Q: A phenylalanine sits on a loop at the binding site of this target, a DUF1858 domain-containing protein from Desulfobacter. What surrounds it, and how does our 84-residue minibinder meet it?

Target: MTDKSENSSSTGAIEPGMTVLDIVSTYSATQEVFKRWDDKAGECICCNALFEPLETVSEKYNLDLSALVQELKKAADNCRNRINP

Starting binder: NMLRRRGEALKRRILRAIERDDARAFLRALNELRRLFRGYGVDRLLNGIEAKYRRVAARGEAKKFRPQAEFALNVIINKAIAQQ

The two are predicted to dock like this:
């Protein structure tokens, strides 16, 4: 369906429907974001919710989904923007 | 040590099965790992690996799952060892 769209995957590099595993395996810097959020969650998110979508993670741990997505996008952008030749 | 060593050997078997897209070898090795780590709080993660493998294999993309599977298996092994 909306394929084509290159919907500019660049603008949707991190989406709430993606799982923790998809995110950390694509953008290694995002693992550190989850580690900072473990304190708010009360447990290791990557250890306990690795296969869960971010939406589910935010509901399970009562986290601010928008803030989490924004931090993940920043970390992912740093990885991408540091791409050298 | 013995537990980590056995887990690492099974991880390698699972990854090799994924690389070859050999679902029977994958499930056999994964089930051995389930037995090894029974009681260590990793069953949901192991079930997640199986479910993801099935989805990617159905799309003909099993080999692309290898890096994600390796990351997940490392998480599983580390979690099981921490429960020791």
């Amino acid at each position: 369906m909306t394929d084509k769209s290159e919907n500019s995957s660049s603008t949707g590099a991190i989406e709430p429907g993606m799982t923790v595993l998809d995110i950390v395996s694509t953008y290694s810097a995002t693992q550190e974001v989850f580690k900072r959020w473990d304190d708010k969650a009360g447990e290791c998110i990557c250890c306990n919710a690795l296969f869960e979508p971010l939406e589910t993670v935010s509901e399970k741990y009562n986290l601010d989904l928008s803030a989490l997505v924004q931090e993940l996008k920043k970390a992912a952008d740093n990885c991408r923007n540091r791409i050298n030749p | 040590n013995m537990l980590r060593r056995r887990g690492e050997a099974l991880k390698r078997r699972i990854l090799r099965a994924i690389e070859r897209d050999d679902a029977r070898a994958f499930l056999r090795a994964l089930n051995e790992l389930r037995r090894l780590f029974r009681g260590y709080g990793v069953d949901r993660l192991l079930n997640g690996i199986e479910a993801k493998y099935r989805r990617v294999a159905a799309r003909g993309e099993a080999k692309k799952f290898r890096p994600q599977a390796e990351f997940a298996l490392n998480v599983i092994i580390n979690k099981a060892i921490a429960q020791q």

A: The structures and binding outcomes here are all predictions, with no measurements behind them. The target's Phe51 lies beside Leu50, while its helices supply Leu21, Asp22, Val24, Ser25, Gln31, Cys46 and Cys47. The binder approaches with helices 3 and 4. Each design is compared with the parent sequence, the best so far.

Q: What does G48Q do, in the binder's helix 3?

A: Predicted binding is sharply reduced. Gly48 only grazes the target's Phe51, and with glutamine no reliable complex emerges. There may be little room for a side chain.

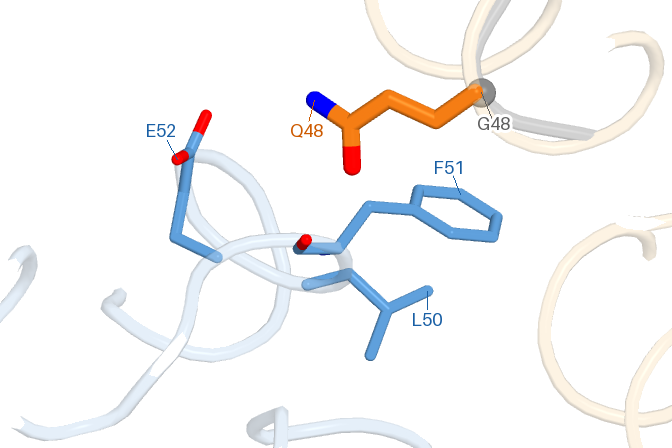
G48Q overlaid on the parent's pose near target Leu50, Phe51 and Glu52, with the old residue gray, the new orange and the target blue. Each close-up shows one of several predicted models, with close polar atoms joined by dashes; the text counts only contacts that most of the models share.

Q: And Q68N, in helix 4?

A: Computed binding goes up, and this becomes the parent sequence. Like glutamine, asparagine packs against the target's Leu21 and hydrogen-bonds to Asp22 and Ser25. Binder Arg44 loses its salt bridge to target Glu52, and binder Leu45 and Ile49 ease away from Phe51. The contacts don't explain the gain, though a shorter amide may be easier to hold in place.

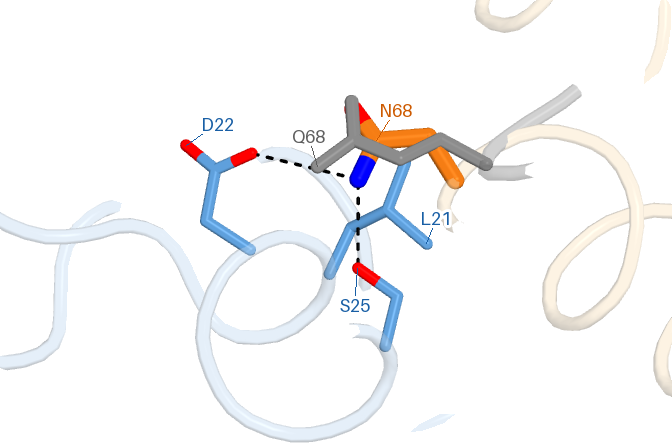
Q68N beside target Leu21, Asp22 and Ser25.

Q: What about L45A, G48I and I49F together, in helix 3?

A: Predicted affinity falls steeply. Binder position 45 trades the target's Leu50 for Cys47, Ile48 rests on target Asn48 and Phe51, and position 49 still only brushes Phe51. Despite some new packing, the binder loses its Lys52 salt bridge to Asp22 and its Asn68 hydrogen bond to Ser25. No single mutation can be blamed.

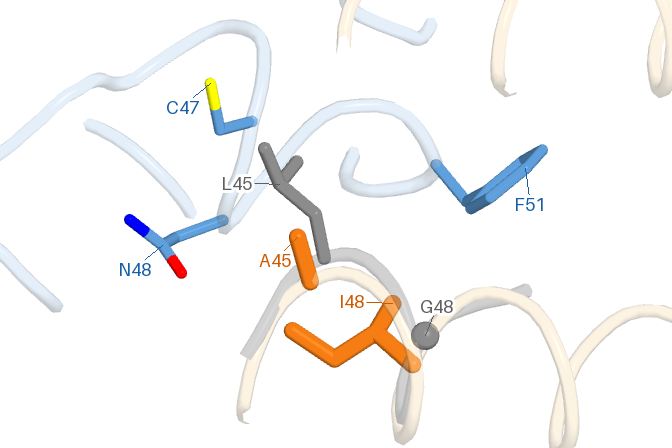
L45A and G48I near target Cys47, Asn48 and Phe51, with the old binder overlaid on the new pose.

Q: How does N68R fare?

A: The predicted effect is strongly negative. Arginine keeps the packing on target Leu21 but replaces the hydrogen bonds to Asp22 and Ser25 with a salt bridge to Asp22. A compact, two-way polar contact seems to suit this spot better than a long, charged one.

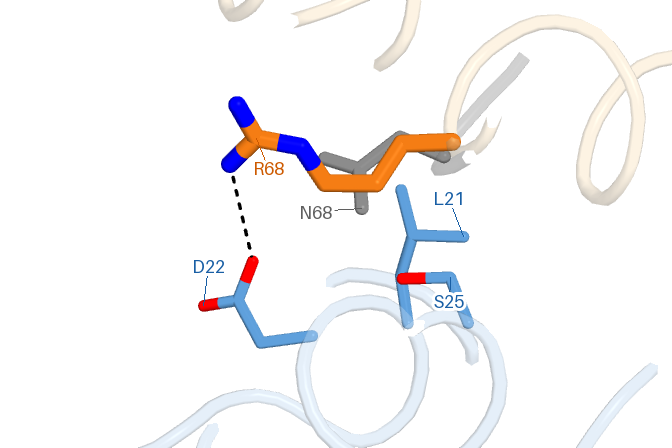
N68R with target Leu21, Asp22 and Ser25.

Q: Suppose helix 4 takes N68D, F71L and V75Y?

A: Predicted binding is reduced. Asp68 puts a negative charge beside the target's Asp22. Binder Phe71 contacts target Leu21, Val24, Gln31 and Leu50, but leucine reaches only Leu21, while Tyr75 leaves Cys47 for the other three. The pose shifts and binder Lys52 loses its salt bridge. Repulsion and repacking could both contribute.

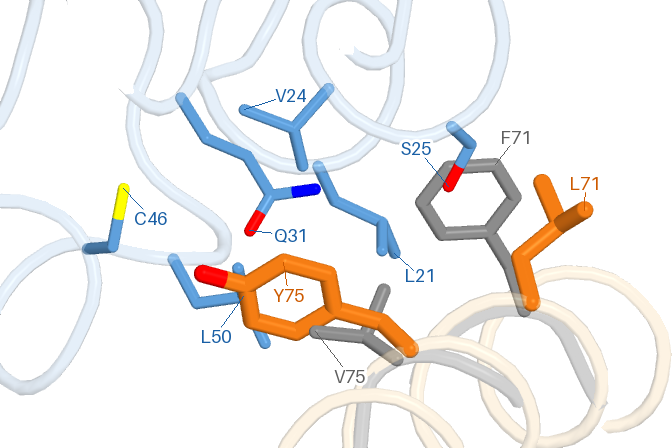
F71L and V75Y near target Leu21, Val24, Gln31 and Leu50, with the old binder overlaid on the new pose.

Q: What happens with K52Q, in helix 3?

A: Computed binding goes down a long way. Lysine forms a salt bridge with the target's Asp22, whereas neutral glutamine just skims Leu21 and Phe51. That points to the charge pairing as important.

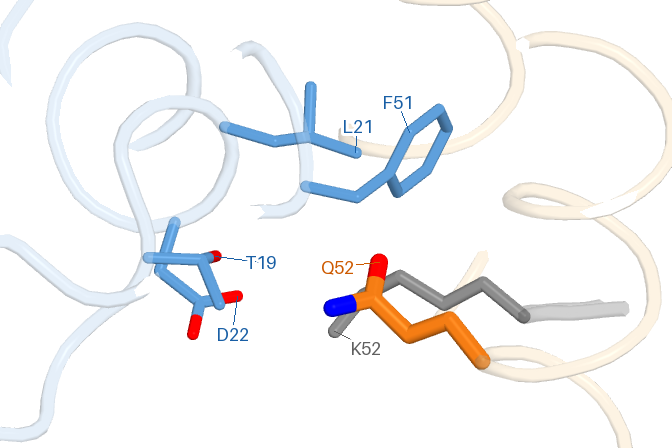
K52Q near target Leu21, Asp22 and Phe51.

Q: And N68S?

A: It is predicted to diminish binding. Serine retains the target's Leu21 and Ser25 as partners but loses the hydrogen bond to Asp22, probably being too short to reach both polar groups.

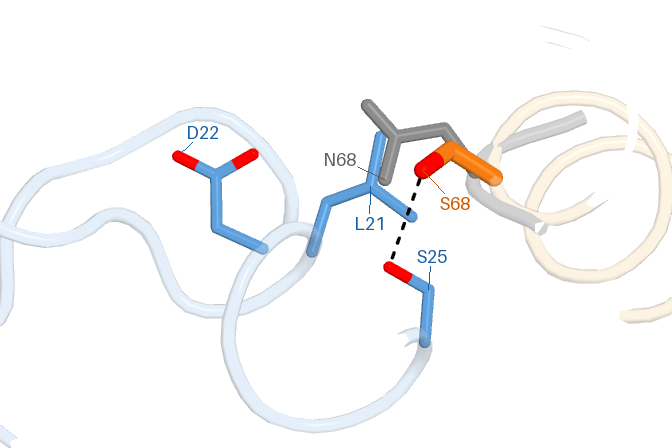
N68S beside target Leu21, Asp22 and Ser25.

Q: What does G48V give?

A: A large fall in predicted affinity. Glycine's light touch on target Phe51 gives way to a complex that can't be modelled with confidence. Even a small hydrophobic side chain appears to crowd this spot.

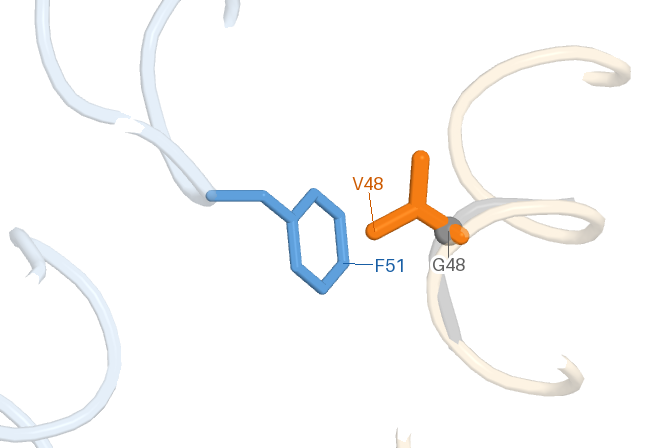
G48V overlaid on the parent's pose beside target Phe51.

Q: How about A72H, in helix 4?

A: Predicted binding is greatly reduced. Alanine sits against the target's Leu21, and with histidine the binder finds no dependable placement. A polar ring is probably too bulky for that hydrophobic contact.

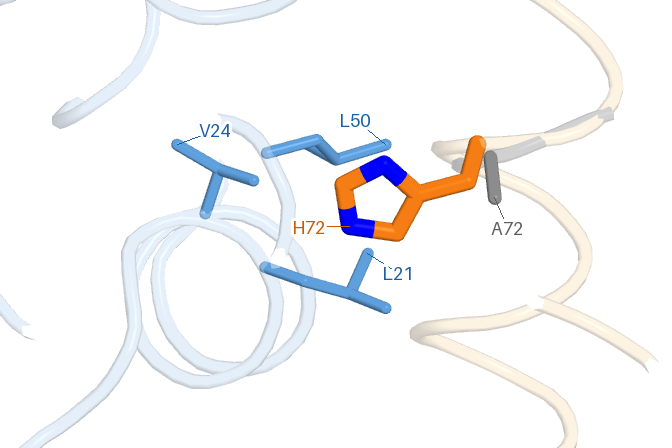
A72H overlaid on the parent's pose near target Leu21, Val24 and Leu50.

Q: And G48K?

A: Computed binding drops sharply. Lysine does pack against target Phe51, but binder Leu45 moves from Leu50 to Phe51, and binder Val75 picks up Leu50. Accommodating a side chain here seems to disturb the fit around it.

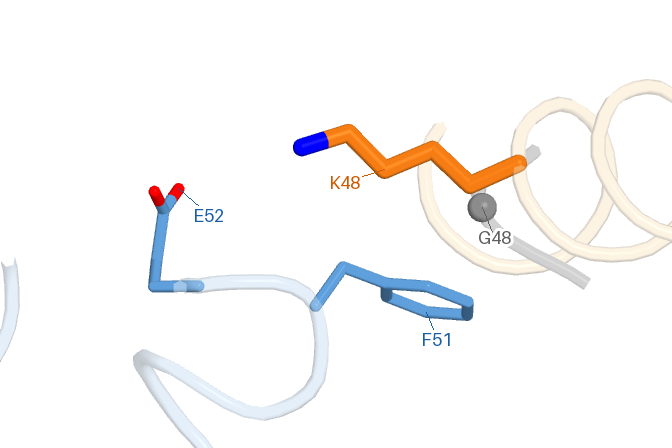
G48K near target Phe51 and Glu52.

Q: What comes of A57K in helix 3, with P67I and N68Q in helix 4?

A: Together they are predicted to diminish binding greatly. Binder position 57 makes no lasting contact either way, and position 67 loses its faint touch on target Ser25. Gln68 keeps Leu21 but neither hydrogen bond, a plausible cause that this combination can't isolate.

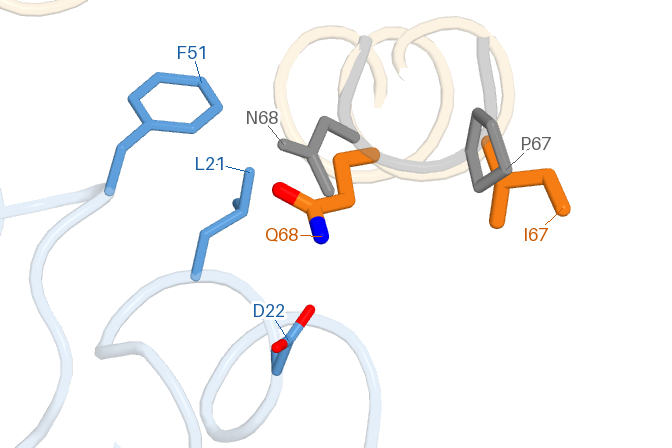
N68Q and P67I near target Leu21, Asp22 and Phe51, with the old binder overlaid on the new pose.

Q: What about R44L, in helix 3?

A: Predicted affinity falls markedly. Arginine only grazes the target's Glu52, leucine makes no stable contact, and the pose shifts. So slight a contact hardly explains the loss, although attraction to the glutamate may help orient the binder.

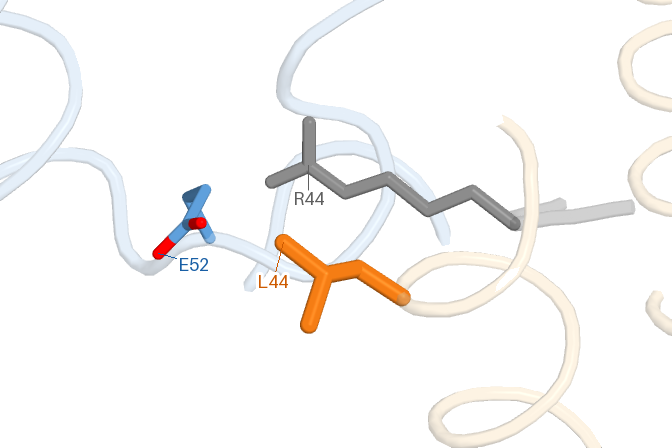
R44L near target Glu52.

Q: And P67T, F71W and V75K, all in helix 4?

A: The predicted effect is heavily negative. Yet contacts grow: Thr67 packs against target Ser25, Trp71 adds Ser25 and Cys46 to phenylalanine's partners, and Lys75 reaches Cys46 as well as Cys47. These don't account for the result; crowding or a partly buried charge might.

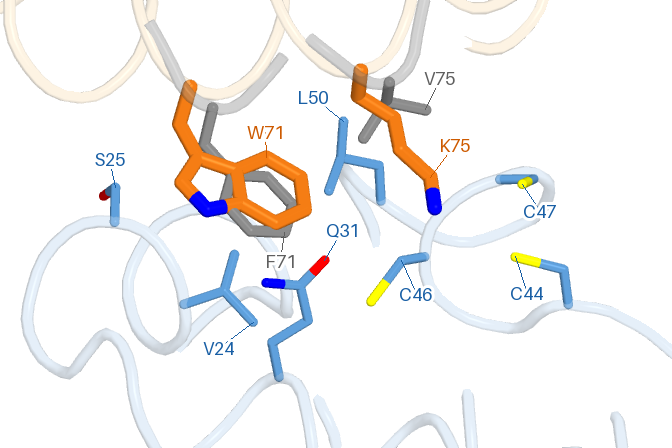
F71W and V75K among target Val24, Ser25, Gln31, Cys46, Cys47 and Leu50.

Q: How do G48Y, N68H and F71Y do?

A: Computed binding goes far down. No trustworthy pose remains to compare with the parent's contacts, from target Phe51 across to Ser25. All three binder residues grow, and the glycine replacement alone could be enough.

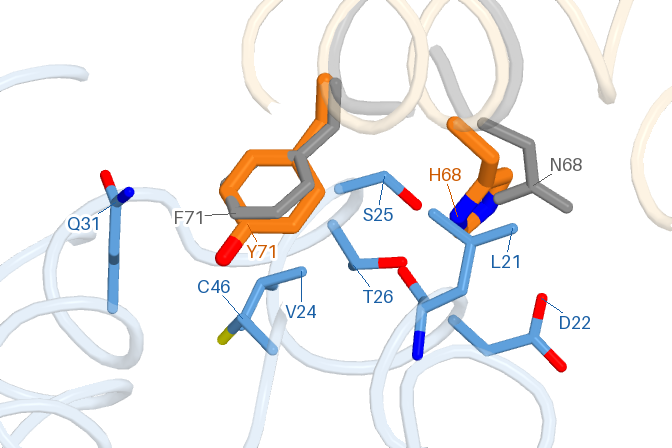
F71Y and N68H overlaid on the parent's pose near target Leu21, Asp22, Val24, Ser25 and Gln31.

Q: What about N31R in helix 2, with I49V and V56R in helix 3?

A: Predicted binding is improved, making this the parent sequence. Binder position 31 still has no sustained target contact, and Val49 brushes target Phe51 as isoleucine does. Arg56 forms a salt bridge to Asp22 where valine has no steady partner, and binder Lys52 gains packing on Phe51. The added bridge is a likely contributor, but the mutations aren't tested separately.

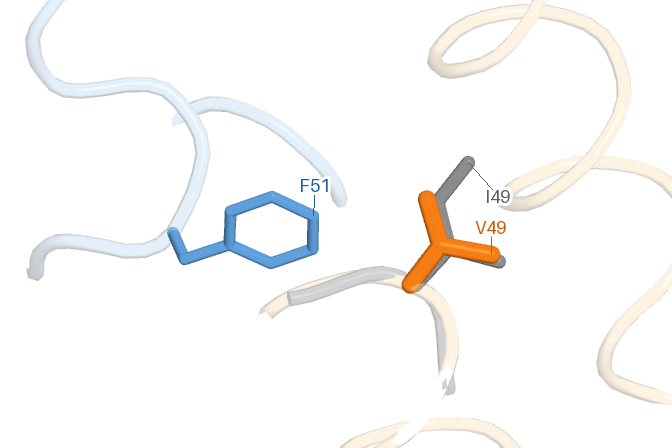
I49V beside target Phe51.

Q: And F71Y, A72L and V75F in helix 4?

A: Predicted affinity falls a great deal. The parent's residues cover the target's patch around Leu21, Leu50 and Cys47, but the variant yields no convincing complex. Enlarging all three may overfill that space.

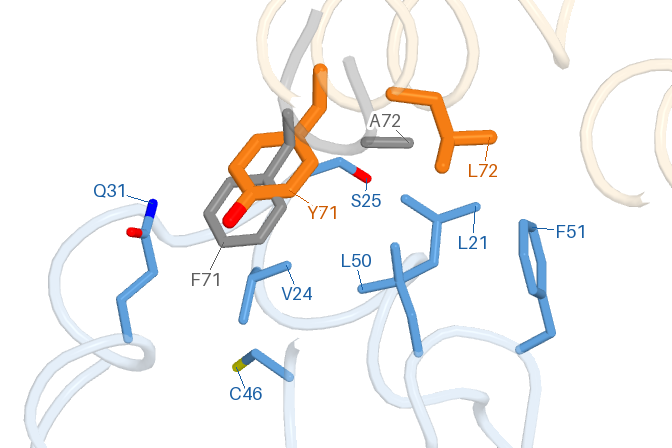
F71Y and A72L near target Leu21, Val24, Gln31, Leu50 and Phe51.

Q: What does N68Q do on its own?

A: Predicted binding is much reduced. Glutamine keeps the target's Leu21 and Asp22 but loses Ser25. Binder Arg56 loses its salt bridge, and binder Lys52 and Ala72 lose their packing on Leu21. The extra methylene seems to unsettle neighboring contacts.

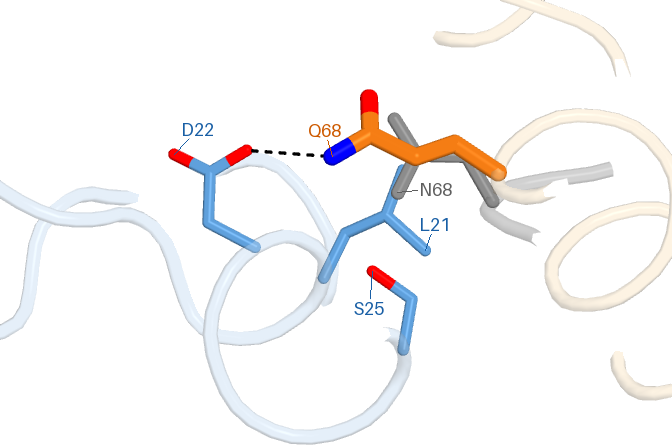
N68Q with target Leu21, Asp22 and Ser25.

Q: Which design is best overall?

A: The one carrying N31R, I49V, V56R and Q68N. Its predicted binding is greatly improved over the start, and its interface is modelled with confidence.

Final binder: NMLRRRGEALKRRILRAIERDDARAFLRALRELRRLFRGYGVDRLLNGVEAKYRRRAARGEAKKFRPNAEFALNVIINKAIAQQ

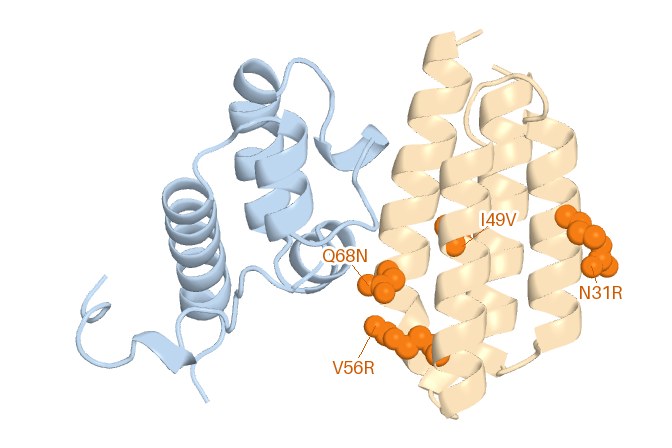
The final complex, with the target pale blue, the binder pale orange and side chains that differ from the start as orange spheres.

Q: So what does this target want from a binder?

A: The predictions favor positive charge facing the target's Asp22, from binder Lys52 and probably Arg56, and a short amide, Asn68, that hydrogen-bonds to both Asp22 and Ser25. They favor keeping binder Phe71 against target Leu21, Val24, Gln31 and Leu50, though it is never mutated alone. Around it, binder Ala72 stays small against Leu21, while Leu45 and Val75 give aliphatic packing on Leu50 and Cys47.

They disfavor every side chain tried in place of binder Gly48, neutral replacements for Lys52 or Arg44, longer, shorter or charged residues at 68, and added bulk around 71 and 72. Extra contacts alone don't raise predicted affinity on this target.